The starting design is an antibody Fv directed at a phage tail assembly chaperone protein from an uncultured Caudovirales phage.

Target: MAIVYLEDGRLADQFVMGSEPYVLSDSLVMQPEDYALLTPEAIAAMKQARYDNWYAFITAPRPDPLPEDVSAGLPSEESSVVEV

Starting design: VH: QVQLVQSGAEVKKPGSSVKVSCKASGGSSDRYNFSWVRQAPGQGLEWMGWIFLTLNLTNYAQKFQGRVIITADESSNTAYMELNSLKSEDTAVYYCAKLLLGPDDSSGGPYFYEEDIWGQGTMVTVSS VL: DIVLTQTPLSLPVSLGDQASISCRSSQSLLNSDGYSYFHWYLQKPGQSPKLLIYKVSNRASGVPDRFSGSGSGTDFTLKISRVEAEDLGVYFCSQTVRGSRVTFGAGTKLELK

Predicted starting complex, target first:
Amino acid sequence: MAIVYLEDGRLADQFVMGSEPYVLSDSLVMQPEDYALLTPEAIAAMKQARYDNWYAFITAPRPDPLPEDVSAGLPSEESSVVEV
Amino acid sequence: QVQLVQSGAEVKKPGSSVKVSCKASGGSSDRYNFSWVRQAPGQGLEWMGWIFLTLNLTNYAQKFQGRVIITADESSNTAYMELNSLKSEDTAVYYCAKLLLGPDDSSGGPYFYEEDIWGQGTMVTVSS
Amino acid sequence: DIVLTQTPLSLPVSLGDQASISCRSSQSLLNSDGYSYFHWYLQKPGQSPKLLIYKVSNRASGVPDRFSGSGSGTDFTLKISRVEAEDLGVYFCSQTVRGSRVTFGAGTKLELK
């Protein structure tokens, strides 16, 4: 856990949560005056919520791919996308 | 085309900090996941961390935990990387990139593919 | 973290040669969905890296078919059937397995003899 101040004056409370293979290295970023109003329990809950949200994202069930086009999951980087 | 445009080169003294910006422009995408990757002169690529804008959270490489903070401003489609306690070893080109994501090997969760696009790089020189 | 070891680190060639670059992972990259999230990048002099091959063997958009990728588990290979001048530069392997942590190989410089 490390607290640092950003160039713009916001506070960053850095944390690491979880265990291999599910480790999140993240930060809470907010105004220092808002942070000062939080209890230790509230801070811990916010960190846990960020971990839970991340974990859900990376472990969400995978959609079934179409048989012939596994690359259909690629971003729109393909140059064949419509010109606007 | 989507492009990632980074802020200009910087010269810093040891012990100071640097903040590099990366603005996504062109195209119509408002969904942005940014990575920061650095490359010291004559060296390989070193991933520093991601920011996931849709989740409003970050994940940092272990080597940089405690020294790097990645933030973003969704209204301007701009990501920022701030590296503090600079040392001469931090002299490098710093890239922002949208990298392909892969799922963890747990339950085979969804793979969220982004465009694989890199910014032009920002040279940061740390010298006394 | 997963370590990717590339060989060779320097590969001098003549135009028209075949070229082969290897990358070895310290751990299996086979994900539970049957895919290996292993990629190849090319960095040309003075440019940012660009995706060349994704998920072992799939060419990115606009990549000529003289580039091919293969491998499984821990051993991966990039081949160029006929090297052209535009292919010169540094090739990096990369993995994105194990959640959000990314690693790169040290690079292989493809250069003229």
């Amino acid at each position: 856990m490390a607290i640092v101040y950003l160039e713009d004056g916001r506070l960053a409370d850095q944390f690491v949560m979880g265990s291999e293979p599910y480790v999140l290295s993240d930060s809470l970023v907010m105004q220092p005056e808002d942070y000062a109003l939080l209890t230790p329990e509230a801070i811990a809950a916010m960190k846990q919520a960020r971990y839970d949200n991340w974990y859900a994202f990376i472990t969400a069930p995978r959609p079934d791919p179409l048989p012939e086009d596994v690359s259909a999951g690629l971003p729109s980087e393909e140059s064949s996308v419509v010109e606007v | 085309q989507v492009q990632l445009v980074q802020s200009g080169a910087e010269v810093k003294k040891p012990g100071s900090s640097v903040k590099v910006s990366c603005k996504a422009s062109g195209g119509s995408s408002d969904r942005y996941n940014f990575s920061w990757v650095r490359q010291a002169p004559g060296q390989g690529l070193e991933w520093m961390g991601w920011i996931f804008l849709t989740l409003n959270l970050t994940n940092y490489a272990q080597k940089f935990q405690g020294r790097v903070i990645i933030t973003a401003d969704e209204s301007s489609n701009t990501a920022y990387m701030e590296l503090n306690s600079l040392k001469s070893e931090d002299t490098a080109v710093y890239y922002c990139a949208k990298l392909l994501l892969g799922p963890d090997d747990s339950s085979g969760g969804p793979y969220f593919y982004e465009e694989d696009i890199w910014g032009q790089g920002t040279m940061v020189t740390v010298s006394s | 973290d997963i370590v990717l070891t590339q060989t060779p680190l320097s590969l001098p060639v003549s135009l028209g040669d075949q070229a082969s670059i290897s990358c070895r992972s310290s751990q299996s990259l086979l994900n539970s969905d049957g895919y290996s999230y292993f990629h190849w990048y090319l960095q040309k002099p003075g440019q940012s890296p660009k995706l060349l091959i994704y998920k072992v063997s799939n060419r990115a958009s606009g990549v000529p078919d003289r580039f091919s990728g293969s491998g499984s588990g821990t051993d991966f290979t990039l081949k160029i059937s006929r090297v052209e001048a535009e292919d010169l530069g540094v090739y990096f392997c990369s993995q994105t397995v194990r959640g959000s942590r990314v690693t790169f190989g040290a690079g292989t410089k493809l250069e003229l003899k």

Numbering is sequential along each chain. CDR-H2 and the adjoining heavy framework lie along the target's strands, with heavy Y60 pairing backbones with target S25. Heavy L55 and L57 rest against F57 and W54 on a target helix, while CDR-H3 and the light chain meet the loop around target R62. All structures and effects here are computed predictions; no binding has been measured.

The first candidate is heavy L57E/G109Y. L57 rests on target W54, and the G109 backbone hydrogen-bonds to target A60 and R62. Against the starting baseline, predicted binding favors the baseline by a wide margin. The candidate has no reliable placement. A charge beside tryptophan or a ring replacing a flexible glycine could each be responsible.

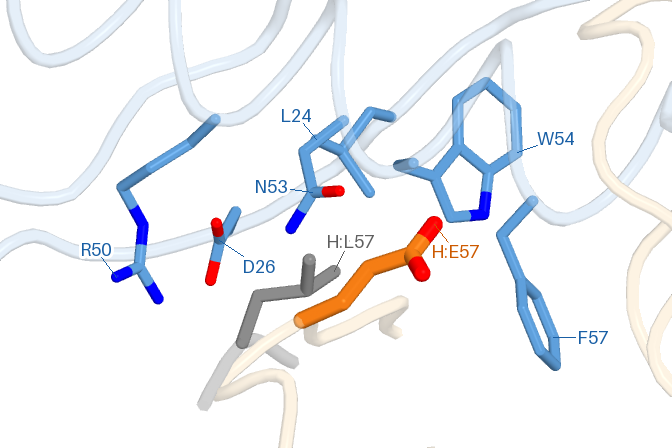
Heavy L57E overlaid on the earlier pose near target R50, W54 and F57, with the old side chain gray, the new one orange and target residues blue. These views use one predicted model apiece and draw its polar contacts as dashes; the text goes by what most predictions agree on, which may be fewer bonds.

Light N31D changes a CDR-L1 residue that has no consistent contact with the target. Under this change, predicted affinity goes up. D31 only grazes target R62, but the binder resettles and light R98 now lies against target I58 and R62. Extra negative charge near that arginine plausibly helps. This candidate becomes the baseline.

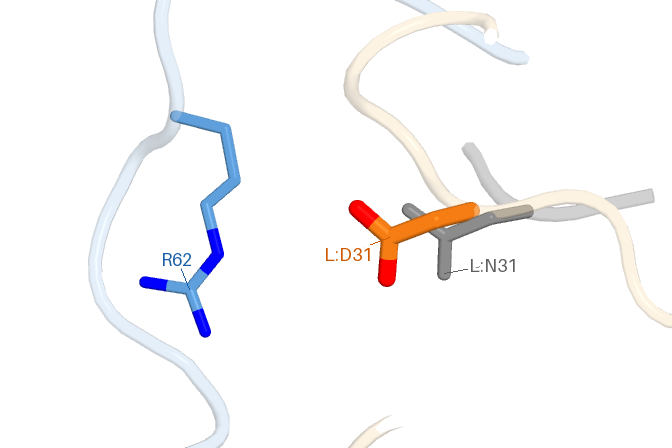
Light N31D beside target R62, with the old binder overlaid on the new pose.

Heavy L57K replaces a leucine that now touches target R50 and W54. Relative to the baseline, modelled binding deteriorates sharply. No dependable pose emerges. Lysine would bring a positive charge toward R50, and since glutamate also appears in a candidate that fares badly, the site probably prefers a nonpolar side chain.

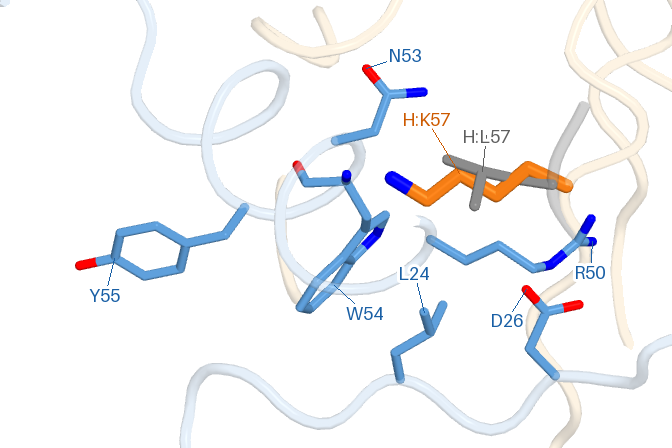
Heavy L57K overlaid on the earlier pose, near target R50, N53 and W54.

Heavy D104L alters a CDR-H3 aspartate with no lasting contact in this baseline. On predicted binding, candidate and baseline roughly tie. The leucine reaches target F57, but the binder moves and heavy E82 comes close to the similarly charged target E7. The gain and the repulsion may cancel, and the baseline stays.

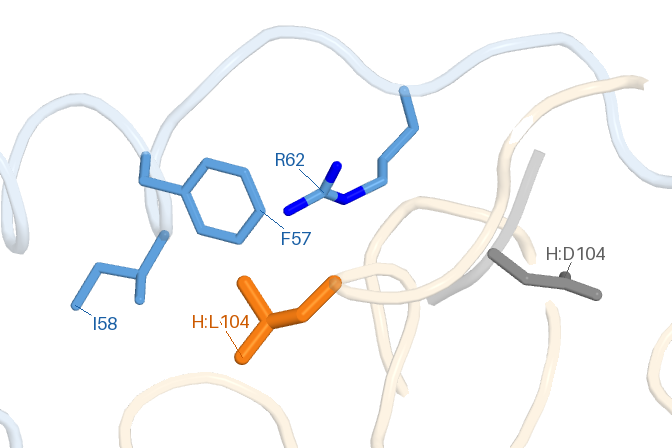
Heavy D104L near target F57, I58 and R62.

Light R98Y changes a CDR-L3 arginine that leans on target I58 and R62 and hydrogen-bonds to the backbone of target A60, despite sharing R62's charge. With this change, expected affinity goes down. Tyrosine covers F57, I58 and R62 in an altered pose but lacks the A60 bond, which may be worth more than relief from the repulsion.

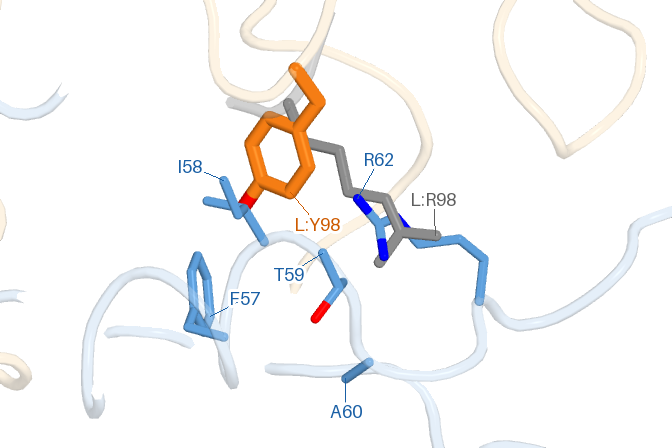
Light R98Y among target F57, I58, A60 and R62.

In light S32T/Y35T, the original residues merely brush target R62 and L66, respectively. Compared with the baseline, predicted binding persists essentially unchanged. After some repositioning, T32 skims R62 and T35 skims target P65. Both sites seem peripheral in this pose, and neither change is kept.

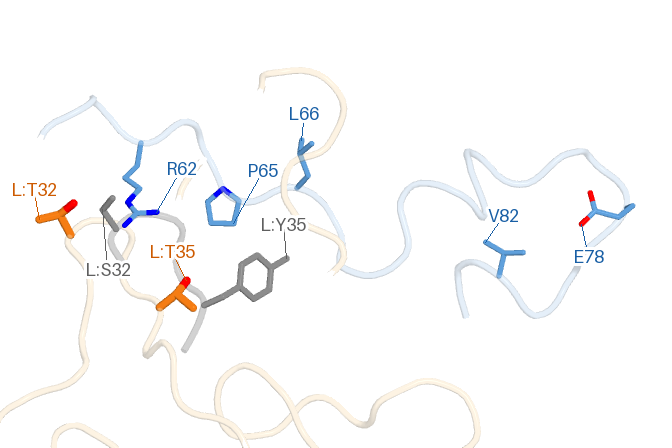
Light S32T/Y35T near target R62, P65 and L66.

Heavy T58I/Y111W replaces a threonine that hydrogen-bonds to target D26 through both side chain and backbone, and a tyrosine resting on target F57. The predicted advantage goes to the baseline. W111 spans target F57 and I58, but heavy I58 makes only glancing contacts, and heavy Q65 loses its bond to target S25. Losing the hydroxyl that serves D26 is a likely cost, though neither change is tested alone.

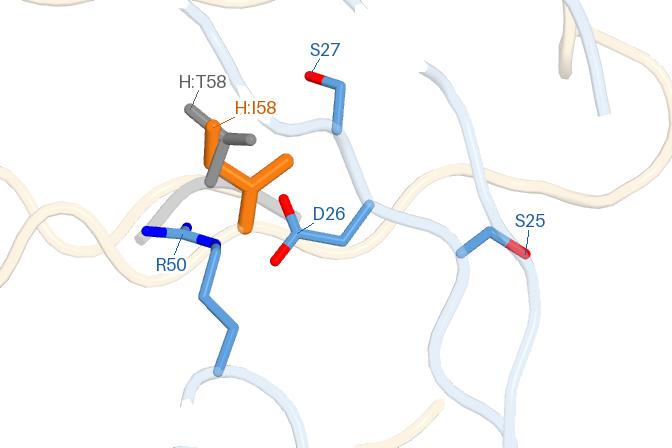
Heavy T58I beside target S25, D26, S27 and R50.

Heavy D104L is next paired with light R98W. D104 is free of stable contacts, while R98 touches target I58 and R62 and bonds to A60. Under the pair, computed affinity goes down steeply. L104 just reaches target P63; W98 lies across F57, I58 and R62 and bonds to the I58 backbone instead. Because D104L alone is neutral, suspicion falls on tryptophan or on the combination.

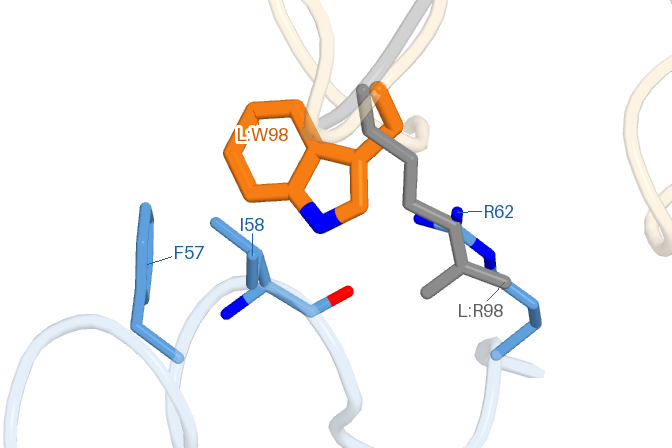
Light R98W near target F57, I58 and R62.

Light R98A/R101Y removes the same arginine, with its hold on target I58, A60 and R62, along with another that touches target V23. Relative to the baseline, predicted binding deteriorates greatly. The binder shifts, A98 scarcely reaches I58, and Y101 finds no regular partner. Both long side chains probably contribute, and their shares cannot be separated.

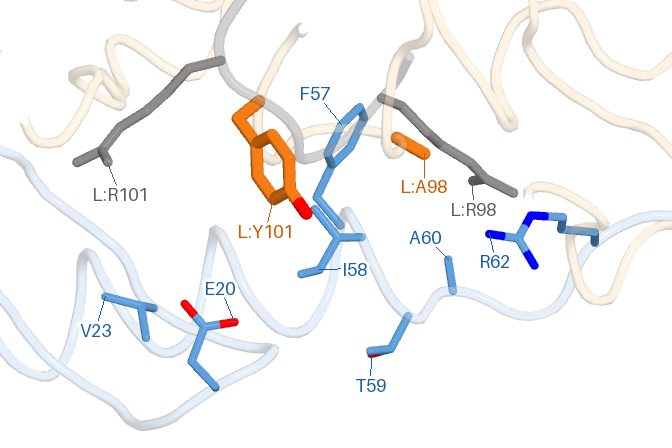
Light R98A/R101Y with target E20, V23, I58, A60 and R62.

Light R98Y/G99A combines the tyrosine replacement of the A60-bonded arginine with a change to a glycine lying loosely near target P21, W54 and I58. In modelled binding, the baseline has the advantage. Y98 ends up against target P21, and A99 has no reliable contact. Alanine does not rescue R98Y, and all the replacements at 98 share the loss of the A60 bond.

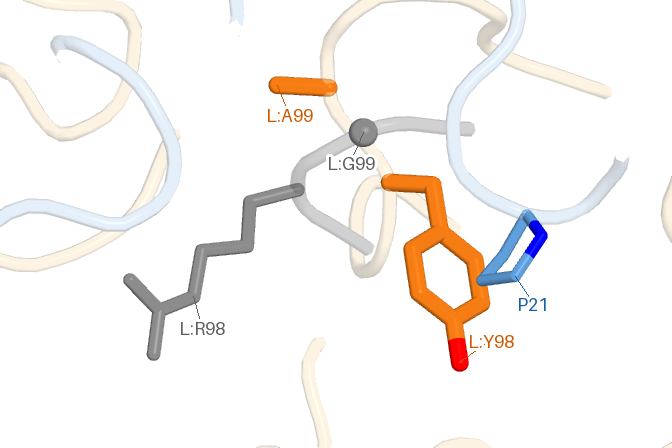
Light R98Y/G99A near target P21.

Heavy P103Y/F112Y changes a CDR-H3 proline that sits against target R62 and a phenylalanine currently without a firm contact. With these changes, predicted affinity goes up. Y103 rests on target I58, while Y112 remains unengaged. In the adjusted pose, the heavy G102 backbone bonds to R62, although heavy V68 loses its bond to target Q14. Replacing proline may free the loop and give the helix a ring to lean on, but that change is not isolated. Both enter the baseline.

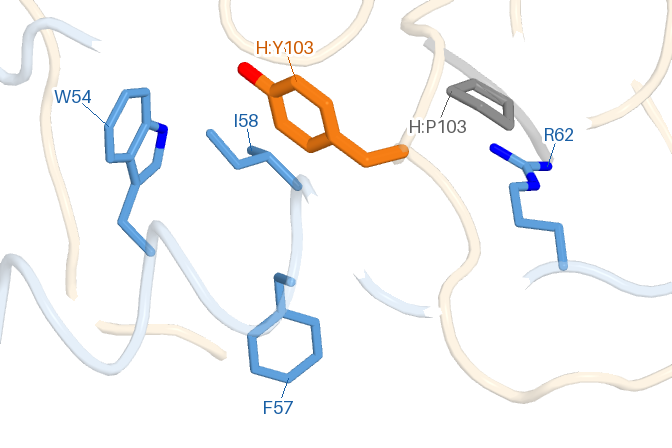
Heavy P103Y near target W54, F57, I58 and R62.

Light D33N/G99P alters an aspartate that forms a salt bridge with target R62 and a glycine just touching target P21, Y22, W54 and I58. Relative to the baseline, expected binding improves. Both new residues only graze R62, and the salt bridge is gone. As the binder resettles, heavy L57 trades target R50 for N53 and F57, and heavy T58 bonds to R50 while giving up its backbone bond to D26. Proline may stiffen CDR-L3 usefully, but the local contacts do not explain the gain. The pair is carried forward.

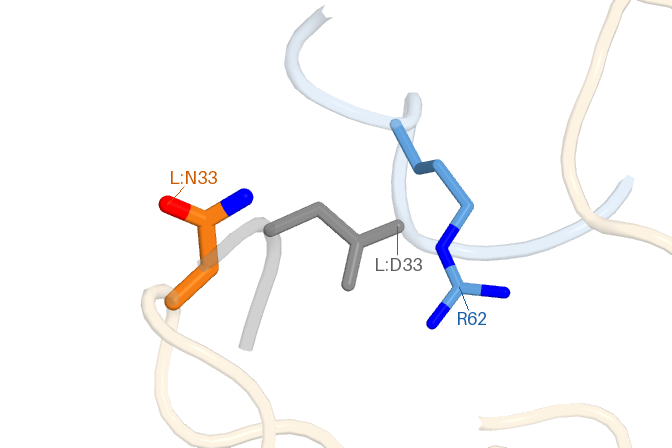
Light D33N beside target R62.

Light T96S removes a methyl group from a residue whose backbone hydrogen-bonds to target R62. Predicted binding strongly favors the baseline. S96 loses that bond, and hydrogen bonds from heavy N59 to target W54 and from heavy Y103 to target I58 vanish too. Serine has the same backbone atoms, so threonine's branched side chain probably helps hold the loop in shape.

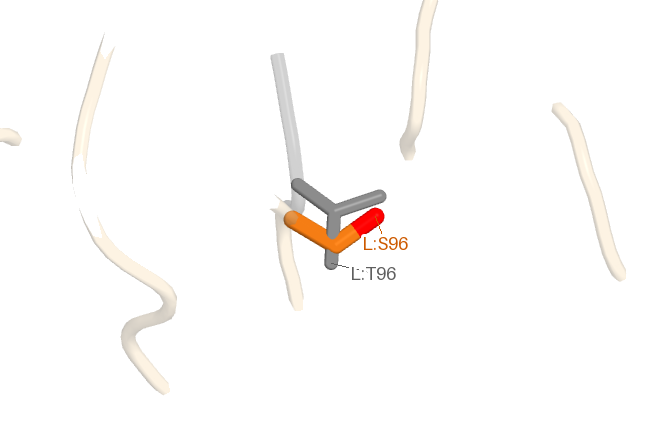
Light T96S, with no target residue close enough to be drawn.

Heavy L57I is then combined with light T96S. L57 lies across target N53, W54 and F57, and T96 supplies the backbone bond to R62. Under these changes, modelled affinity goes down. I57 contacts target L24, R50 and W54, S96 again disengages, and heavy K19 loses its salt bridge to target E7. The drop is smaller than with T96S alone, so isoleucine may partly compensate, perhaps through the backbone bonds regained along the target's strands.

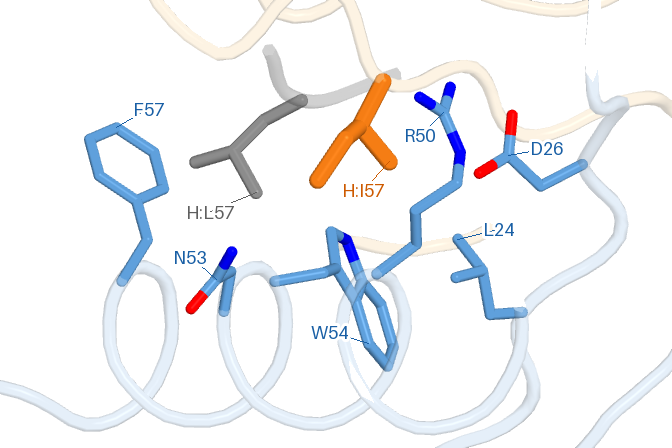
Heavy L57I among target L24, R50, N53, W54 and F57.

Heavy N59L comes with light K55I. N59 touches target L24 and hydrogen-bonds to W54, while K55 lies against target L66. Compared with the baseline, predicted binding deteriorates. L59 retains only L24, I55 touches target P65, and heavy Y103 loses its bond to I58. Leucine cannot reproduce asparagine's bond to W54, a plausible cost, although K55I may contribute.

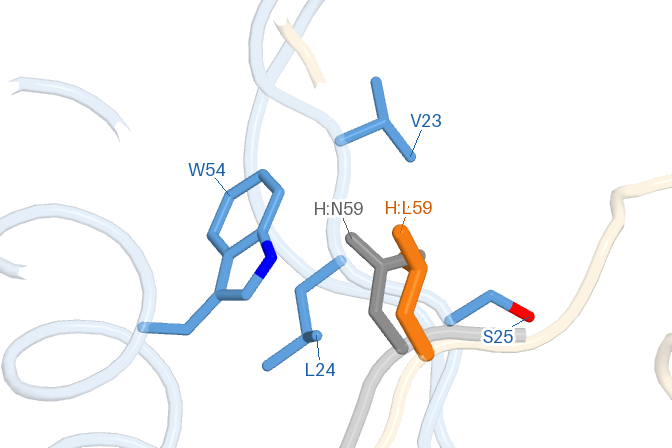
Heavy N59L near target L24, S25 and W54.

Heavy L100V is paired with light P99V. The leucine rests on target V70, and the proline lightly touches R62. On predicted binding, the advantage lies with the baseline. Heavy V100 no longer reaches V70. Light V99 meets target F57, but heavy L57 loses N53 and F57 as the binder moves. Shorter reach at 100, lost rigidity at 99, or both could account for this.

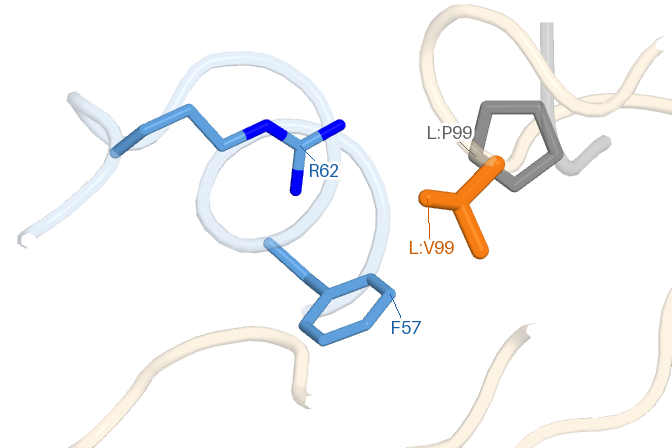
Light P99V near target F57 and R62.

The best design overall carries heavy P103Y/F112Y and light N31D/D33N/G99P. It is predicted to bind far better than the start, and its interface is modelled with confidence.

Final design: VH: QVQLVQSGAEVKKPGSSVKVSCKASGGSSDRYNFSWVRQAPGQGLEWMGWIFLTLNLTNYAQKFQGRVIITADESSNTAYMELNSLKSEDTAVYYCAKLLLGYDDSSGGPYYYEEDIWGQGTMVTVSS VL: DIVLTQTPLSLPVSLGDQASISCRSSQSLLDSNGYSYFHWYLQKPGQSPKLLIYKVSNRASGVPDRFSGSGSGTDFTLKISRVEAEDLGVYFCSQTVRPSRVTFGAGTKLELK

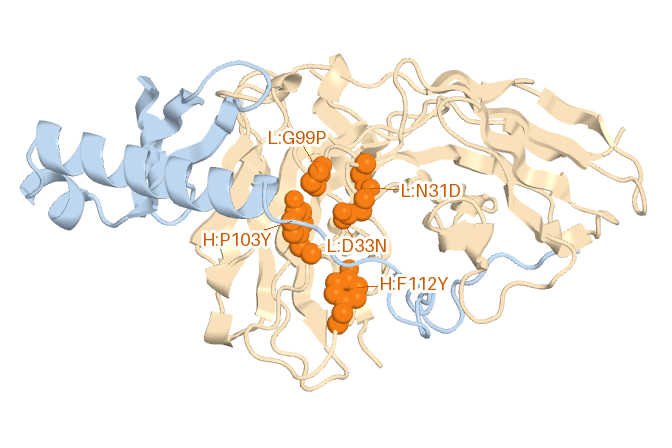
The final complex, with the target pale blue, the binder pale orange and the side chains that differ from the start as orange spheres.

The predictions favor a binder that covers the target's helix with nonpolar and aromatic side chains. Heavy F52, L55, L57 and Y103 gather around target W54, F57 and I58. Beside them, small polar residues suit the site: heavy T58 bonds to target D26 and R50, and heavy N59 to W54. The heavy framework extends the interface along the strands, through Y60 at target S25 and S27, I69 at L6, A12 and Q14, and K19 at E7.

Target R62 is held in the final model by backbone bonds from heavy L101 and light T96 and V97, with no need for the light D33 salt bridge. That arrangement appears to depend on loop shape, favoring threonine at light 96 and possibly proline at light 99. Further along, heavy Y112 and L100 and light Y54 offer rings and a long aliphatic side chain to the target loop from P63 to V70, while light R101 pairs with target E20.

The predictions discourage charge at heavy 57, serine at light 96, and probably nonpolar replacements at heavy 58 or 59. Light R98 is also best retained: every candidate replacing it fares worse, although those comparisons use an earlier pose and it is not among the final contacts. Extra hydrophobic contact does not appear to pay here when it comes at the expense of existing hydrogen bonds.